# Design review: a minibinder for an ABC transporter domain-containing protein

An arginine on a loop, just past a hydrophobic stretch of helix, is the landmark of this site. The target is an ABC transporter domain-containing protein from the Terrabacteria group, possibly a single domain of it, and the binder has 64 residues. Every structure and binding effect here is a computed estimate, and nothing has been measured.

Target sequence: MSIVKAMNIKKVYGEGEKFAQTVALDQFNIELEQGEFIAIMGPSGSGKSSLLNVLSGFDQPSSGEVFIQGSNINGMTGDELAIFRRSHIGYIFQEFNLLDSLTIQQNIMLPMILNREEQTSMNEKADELMERLGILSIKYKYPYQVSGGQQQRAAVCRALINETSVIFADEPTGNLDSKSSKAVLGFLEETNKKHNTTILLVTHDPIAASYSDKVLFLKDGTIRTQVYKKESKDHFIKHILDNLAVLEEDDYDI

Starting binder: SSEEKVEELLKKIKEAVENGKPIDPELFQEFLEEAPKLSPEERRKVLRELADALKDHIWYLFPR

Predicted complex (target, then binder):
Amino acid sequence: MSIVKAMNIKKVYGEGEKFAQTVALDQFNIELEQGEFIAIMGPSGSGKSSLLNVLSGFDQPSSGEVFIQGSNINGMTGDELAIFRRSHIGYIFQEFNLLDSLTIQQNIMLPMILNREEQTSMNEKADELMERLGILSIKYKYPYQVSGGQQQRAAVCRALINETSVIFADEPTGNLDSKSSKAVLGFLEETNKKHNTTILLVTHDPIAASYSDKVLFLKDGTIRTQVYKKESKDHFIKHILDNLAVLEEDDYDI
Amino acid sequence: SSEEKVEELLKKIKEAVENGKPIDPELFQEFLEEAPKLSPEERRKVLRELADALKDHIWYLFPR
Repeated sequence: MSIVKAMNIKKVYGEGEKFAQTVALDQFNIELEQGEFIAIMGPSGSGKSSLLNVLSGFDQPSSGEVFIQGSNINGMTGDELAIFRRSHIGYIFQEFNLLDSLTIQQNIMLPMILNREEQTSMNEKADELMERLGILSIKYKYPYQVSGGQQQRAAVCRALINETSVIFADEPTGNLDSKSSKAVLGFLEETNKKHNTTILLVTHDPIAASYSDKVLFLKDGTIRTQVYKKESKDHFIKHILDNLAVLEEDDYDI
Repeated sequence: SSEEKVEELLKKIKEAVENGKPIDPELFQEFLEEAPKLSPEERRKVLRELADALKDHIWYLFPR
């Protein structure tokens, strides 16, 4: 069963502007099955961020529709969509998007607080996730008191706290060192493999993409090719790099 | 009243956020303990106000 379905998506920026408009997505279609871990890669301006924003409900398409768990998110009011996102969708941002005024624990619990969960249950669930990601010791610290790697682990905990079935990740390791990146990506892989969570990850980093089962290569608002993981991560990385080279070559050779 | 107490707590939370200051964990904890005691309508209102105070920072979790 398709957990994310986008049908005939068009996304245009600058409509009604005096200067040239940008068509970021044109007649774009995609389906994600439950339990898939898919990475989106492509050059600057390929439409990857626009795609993630439209699929997650952060941005409205110019035309077309997005369904998540069978619900048409484009037909929802702003309030309905916000409630739907909190309950069904986990988000991981390159810049973490933690609130500096709240402790790490409070940031993680925020989706549950807004869903009116019981205090004791919230504390227990948050502590359990923080222990799994190795950040329980910082639960009473504020984001500005901890490293970027620890902040991103907290953001992962927040994305999972409502037992969400879909995670959208935008360059989740872009601001992290190698060791922290491995920890975050490994946990996302574990969540996908052991809990059947569907993950869509946008990245320019072949190493991050290698944690997925499949990479889609986006250029000029369309999927040009894809690579499936069939062997080791090292072999997958090589295939990813080969496809990126072909994608870039088309820009310059023609 | 419980409503008056929650409004006072929310005012302090908003002030901390507006000034870029940490929210006192005890104050936030007290808000979480008192808000469920409100009627469903009052609770929705105060959570909406909390959301509005925080939305510039983690907007994707909150109603527009």

That arginine is the target's Arg116, next to Leu110, Pro111, Ile113 and Leu114. The binder has three helices. The loop after helix 1 follows target Ser101 and Tyr142, helices 2 and 3 cover the hydrophobic stretch, and the tail reaches target Phe58, Arg85 and Arg86. All mutations are in the binder, and each mutant is compared with the baseline, the best design up to that point.

## The first loop and helix 2

Looking at P22K with F28A, the predicted binding verdict is unfavorable. In the baseline, loop residue Pro22 rests on target Tyr142, while Phe28 in helix 2 lies against target Leu102, Gln106 and Ile113. The mutant cannot be placed reliably. Lysine loosens the loop and alanine removes an aromatic ring, and either could be responsible.

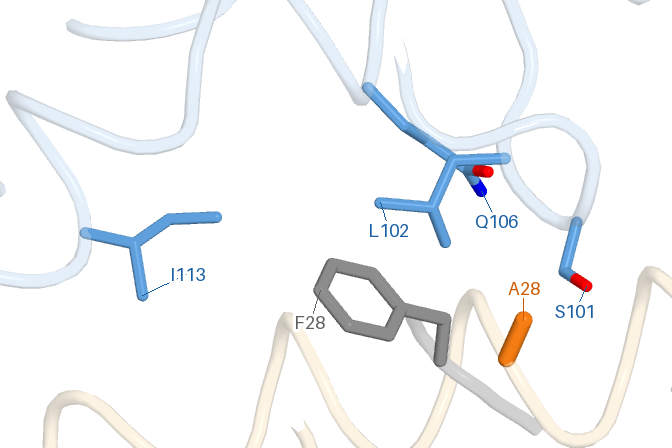
F28A near target Ser101, Leu102, Gln106 and Ile113, with the old side chain gray, the new one orange and target residues blue. Each close-up shows one of several predicted models, with close polar atoms joined by dashes; the discussion ignores those that don't recur across predictions.

## Arg116 and the binder's tail

The modelled interaction of the V17L, P25I, R43W and Y60E mutant gains greatly in strength over the baseline. In helix 3, Arg43 sits close to the like charge of target Arg116. Tryptophan keeps that packing, adds target Leu114 and hydrogen-bonds to its backbone, plausibly replacing repulsion with a better fit. The backbones of binder Ala35 and Leu38 now bond to Arg116, and Ala16 bonds to target Ser101.

In the tail, Glu60 retains the tyrosine's contacts with target Phe58, Phe93 and Arg85 but loses Arg158. Leu17 in helix 1 only grazes the target, as valine does, and Ile25 in helix 2 gives up proline's faint contacts. No single mutation can be credited, and all four carry forward.

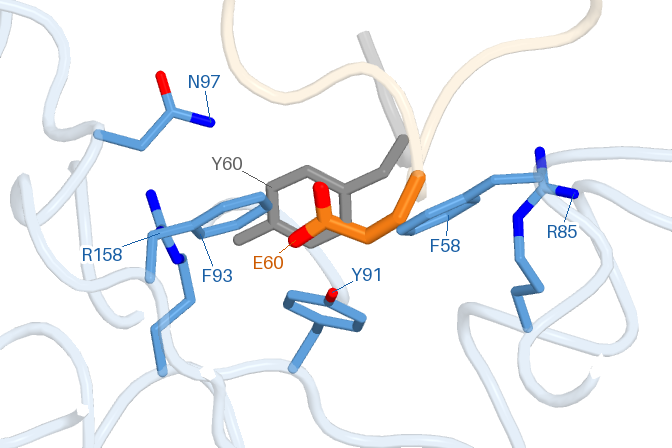
Y60E among target Phe58, Arg85, Phe93 and Arg158.

Introduced into the baseline, L61Y produces a predicted gain in binding. This tail leucine packs against target Arg86, Leu110, Pro111 and Leu114, with a backbone hydrogen bond to Arg86. Tyrosine holds no consistent contact in this model, although binder Ile25 settles against target Thr103. The contacts do not readily explain the gain. The mutant becomes the baseline.

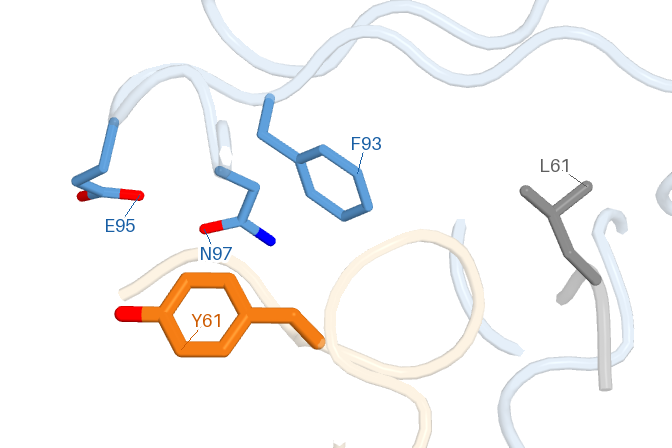
L61Y near target Phe93, Glu95 and Asn97, with the old binder laid onto the new pose.

For L38T, L47F, L54F and E60F together, the computed verdict is strongly unfavorable. In the baseline, the backbone of loop residue Leu38 bonds to target Arg116 and Glu60 touches target Phe58. In helix 3, Leu47 brushes target Arg86 and Leu114, and Leu54 meets target Leu99. No dependable binding arrangement emerges for the mutant. Three new rings may crowd the fold or the interface.

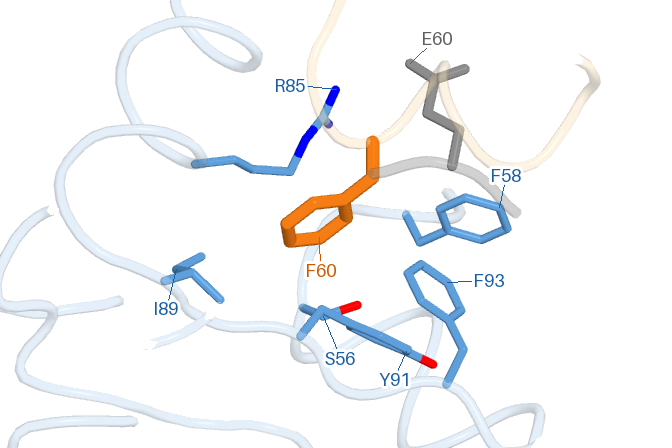
E60F near target Phe58, Arg85, Tyr91 and Phe93.

The P22L, L32F, E60D and Y61A mutant is expected to lose much of the baseline's strength. It replaces the proline on target Tyr142, enlarges the helix 2 leucine on target Ile113 and Gln119, and shortens two tail residues. Its position on the target is uncertain, so the loss cannot be traced to one mutation.

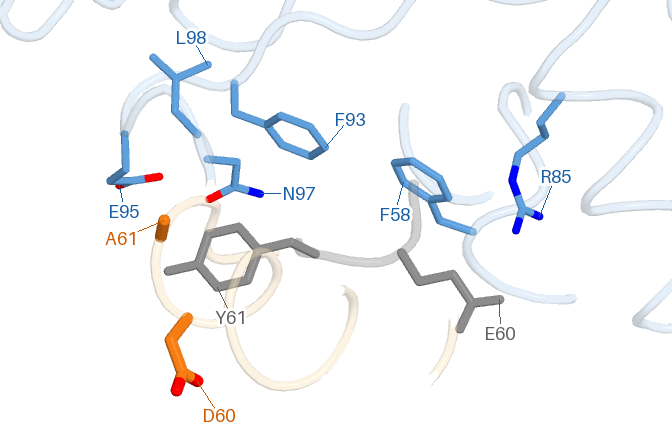
Y61A and E60D near target Phe58, Arg85, Phe93 and Asn97, with the mutant laid onto the earlier design's pose.

Applied to the baseline, L17M, L32M, L47F and Y61F produce a large predicted loss. Of these binder positions, only Leu32 packs firmly, against target Ile113 and Gln119. Every side chain introduced is hydrophobic, yet the model finds no convincing placement. Shape may matter here, as may the lost tyrosine hydroxyl, but the effects are not separated.

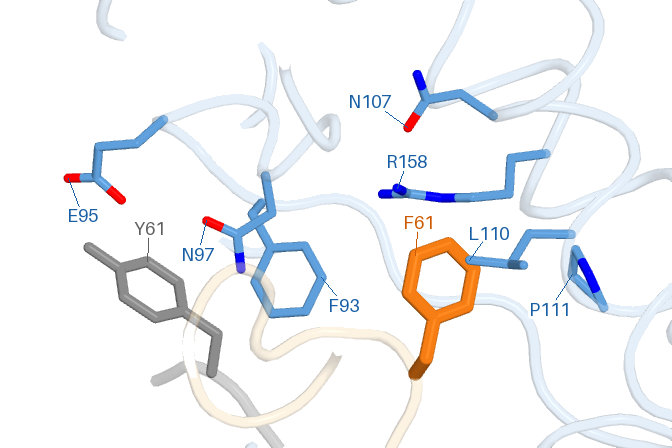
Y61F near target Phe93, Asn97, Pro111 and Arg158, with the mutant laid onto the earlier design's pose.

The predicted verdict on P36A with W43Y is unfavorable. Pro36 in helix 2 only skims target Arg116, whereas alanine makes a backbone hydrogen bond to it. Tyr43 still lies against Arg116, but it leaves target Leu114 and bonds to the backbone of Ile113 instead. Binder Ala16, Gln29 and Ala35 lose hydrogen bonds. The broader tryptophan ring may span this surface better, though P36A could also contribute.

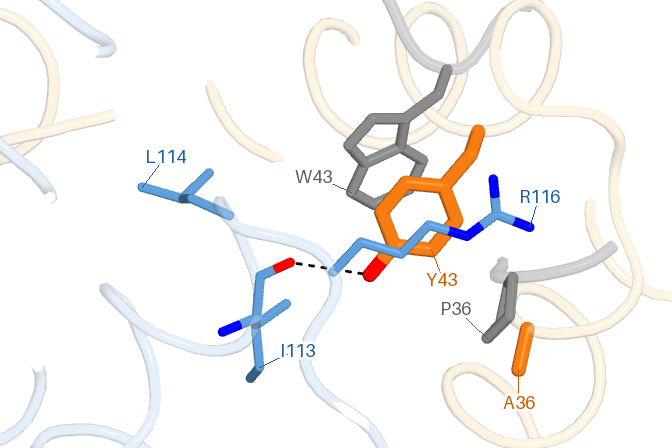
W43Y and P36A beside target Ile113, Leu114 and Arg116.

The modelled interaction of the W59P and F62Y mutant is far weaker than the baseline's. In the tail, Trp59 packs against target Phe58, while proline meets Phe93 and makes a backbone bond to Arg85. Tyr62 reaches target Ala82, where phenylalanine has no lasting contact, and binder Glu60 gains a salt bridge to Arg158. However, binder Ala35, Leu38 and Trp43 lose their hydrogen bonds around target Arg116, and binder Arg44 approaches its like charge. The new tail contacts appear to come at the expense of that region.

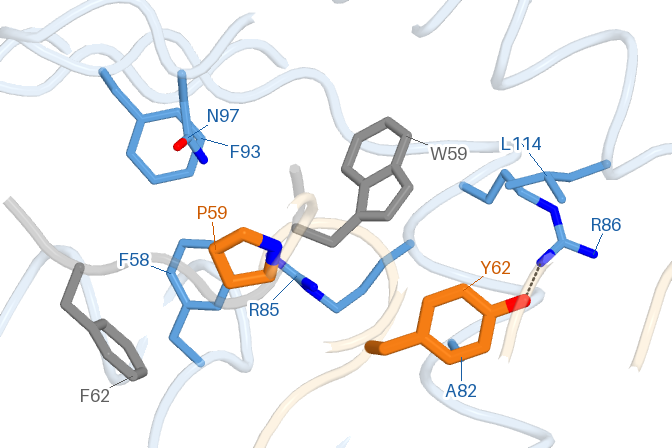
W59P and F62Y near target Phe58, Ala82, Arg85 and Phe93.

Introduced alone, W59T produces a large computed loss in binding. Threonine gives up the packing on target Phe58 and makes only glancing contact with Arg85. Together with the proline mutant, this suggests that position 59 needs a large side chain, probably an aromatic one, to seat the tail.

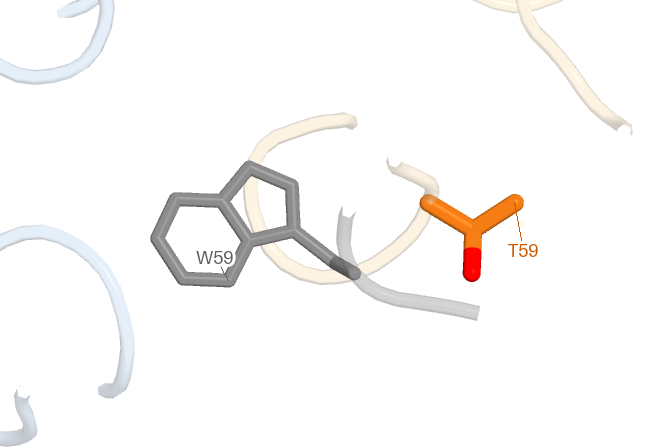
W59T with the old binder laid onto the new pose and no target residue close enough to draw.

## Helix 1 and the loops facing Ser101 and Arg116

Looking at A16L with P40D, the predicted verdict is favorable. Position 16 in helix 1 keeps its backbone bond to target Ser101. Near the start of helix 3, Pro40 hardly reaches target Arg116, but aspartate forms a salt bridge with it, and binder Ala35 now packs there too. Charge pairing is the likelier explanation, although leucine may help. Both mutations join the baseline.

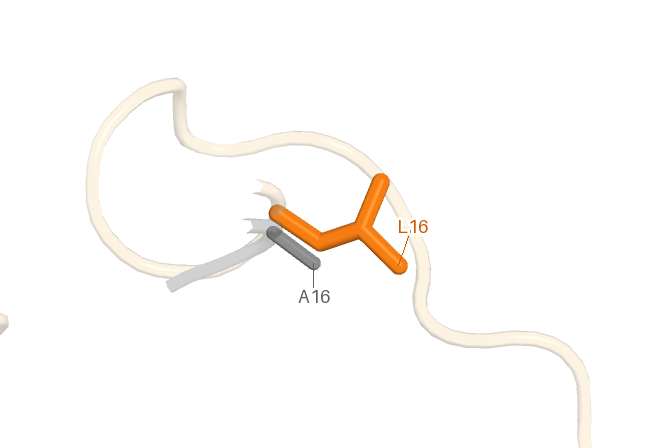
A16L, with no target residue close enough to draw.

The L17K mutant is predicted to lose considerable strength against the baseline. Leucine and lysine both make only marginal contact with target Ser101, but binder Leu16 and Lys21 lose their backbone bonds to it, and binder Gln29 releases target Gln119. The effect looks indirect: a nonpolar residue at 17 may hold helix 1 and the following loop in position.

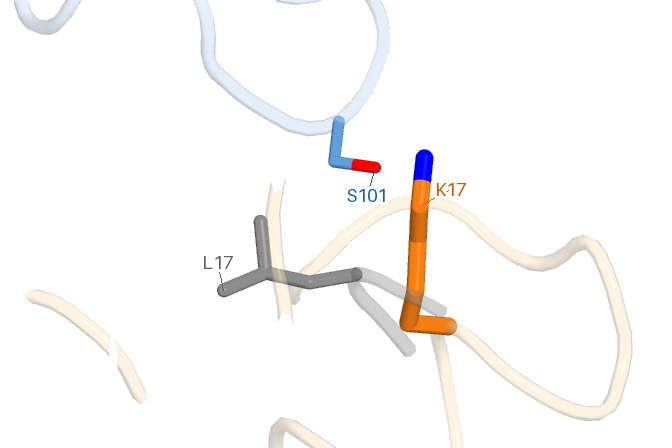
L17K beside target Ser101, with the old binder laid onto the new pose.

Placed in the baseline, S2D produces essentially no change in expected binding. Neither residue engages the target from the start of helix 1, which fits the result. The baseline keeps serine.

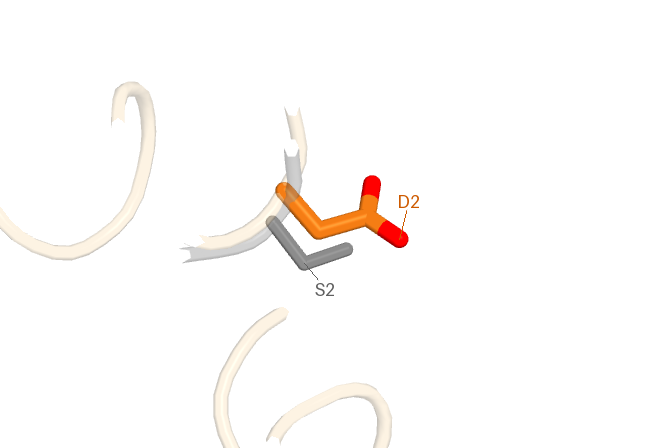
S2D, with no target residue close enough to draw.

For G20Q, the computed verdict is neutral. This loop glycine lightly touches target Asp100 and Ser101, and glutamine brushes only Ser101. There seems to be room for a side chain but little for it to do, and glycine stays.

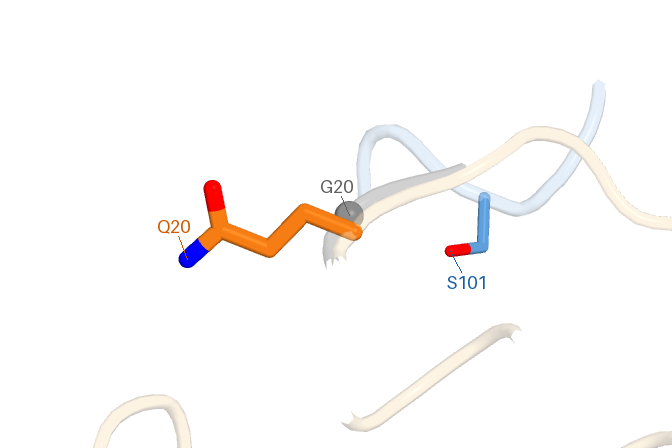
G20Q beside target Ser101.

The modelled interaction of the I23V and S39N mutant loses strength against the baseline. In the first loop, Val23 preserves isoleucine's backbone bonds to target Ser101 and Tyr142, but its packing moves from Ser101 to Leu102. Loop position 39 stays at the fringe of target Arg116. Binder Ile58 and Tyr61 gain packing, while Leu16, Gln29 and Ala35 lose hydrogen bonds. The smaller valine may shift the binder, though asparagine cannot be excluded as the cause.

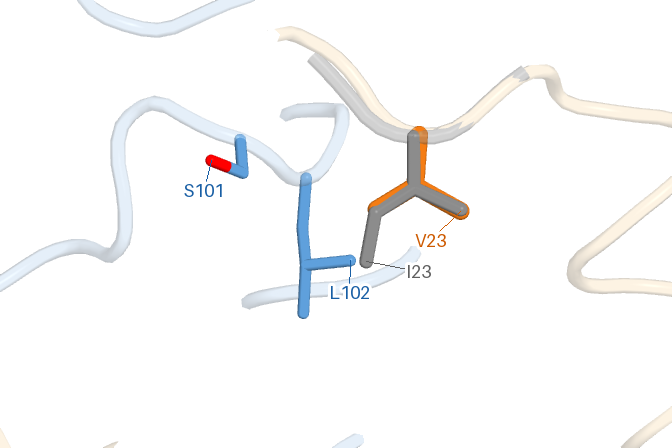
I23V beside target Ser101 and Leu102.

Introduced into the baseline, D40N produces a large predicted loss. The salt bridge from helix 3 to target Arg116 becomes a hydrogen bond, and binder Gln29 loses target Gln119. Because asparagine is nearly the same shape as aspartate, the negative charge is probably what counts, which also fits the earlier move from proline.

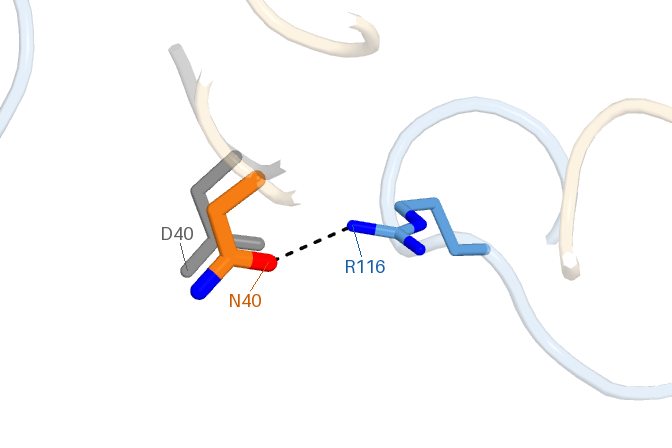
D40N beside target Arg116.

The predicted verdict on K21E is neutral. This loop residue bonds to target Ser101 through its backbone in both designs, which probably explains why reversing the charge is tolerated. Small additions in the tail, Ile58 on target Leu99 and a Phe62 backbone bond to target Arg85, bring no net benefit. The baseline keeps lysine.

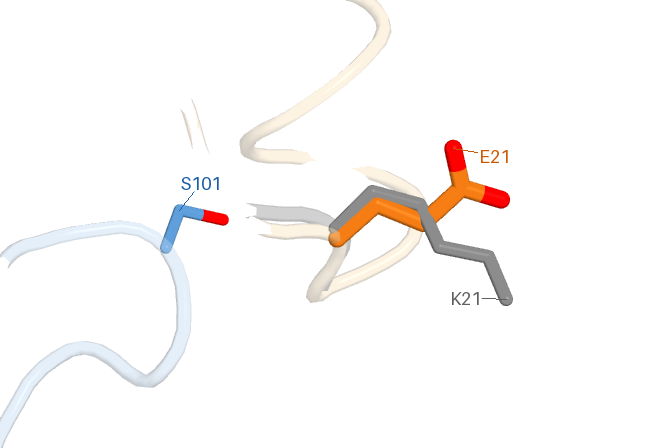
K21E beside target Ser101.

## The whole interface

The best design carries A16L, V17L, P25I, P40D, R43W, Y60E and L61Y. Its predicted binding is far better than the starting binder's, and its interface is modelled with confidence.

Final binder: SSEEKVEELLKKIKELLENGKPIDIELFQEFLEEAPKLSDEEWRKVLRELADALKDHIWEYFPR

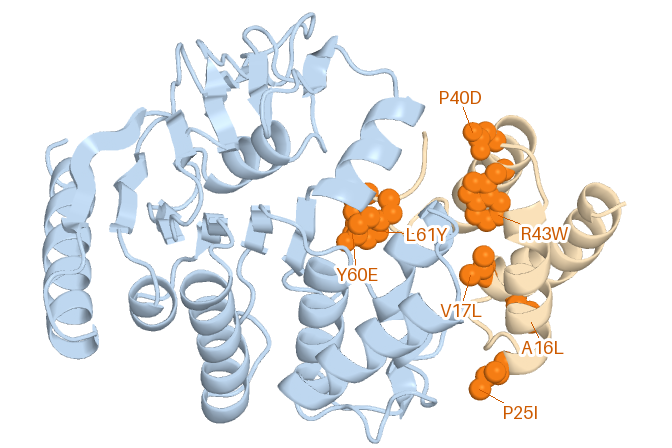
The final complex, with the target pale blue, the binder pale orange and the side chains that differ from the start as orange spheres.

Around target Arg116, the predictions favor a negative charge at binder position 40, tryptophan at 43 reaching across to target Leu114, and backbone bonds from 35 and 38. At target Ser101, they favor a loop that bonds through its backbone, with Ile23 packed alongside and a nonpolar residue at 17. Binder Pro22, Phe28 and Leu32 supply packing on target Tyr142 and the surface around Ile113, although none is tested alone.

In the tail, the predictions favor tryptophan at 59 and tyrosine at 61. In the final model, Trp59 lies on target Asn97 and Tyr61 meets target Arg86, Pro111 and Arg158. These partners differ between models, so the tail's exact placement is less certain. Binder positions 2, 20 and 21 appear tolerant. The models argue against a small residue at 59, lysine at 17, neutralizing Asp40 and, more tentatively, positive charge facing target Arg116.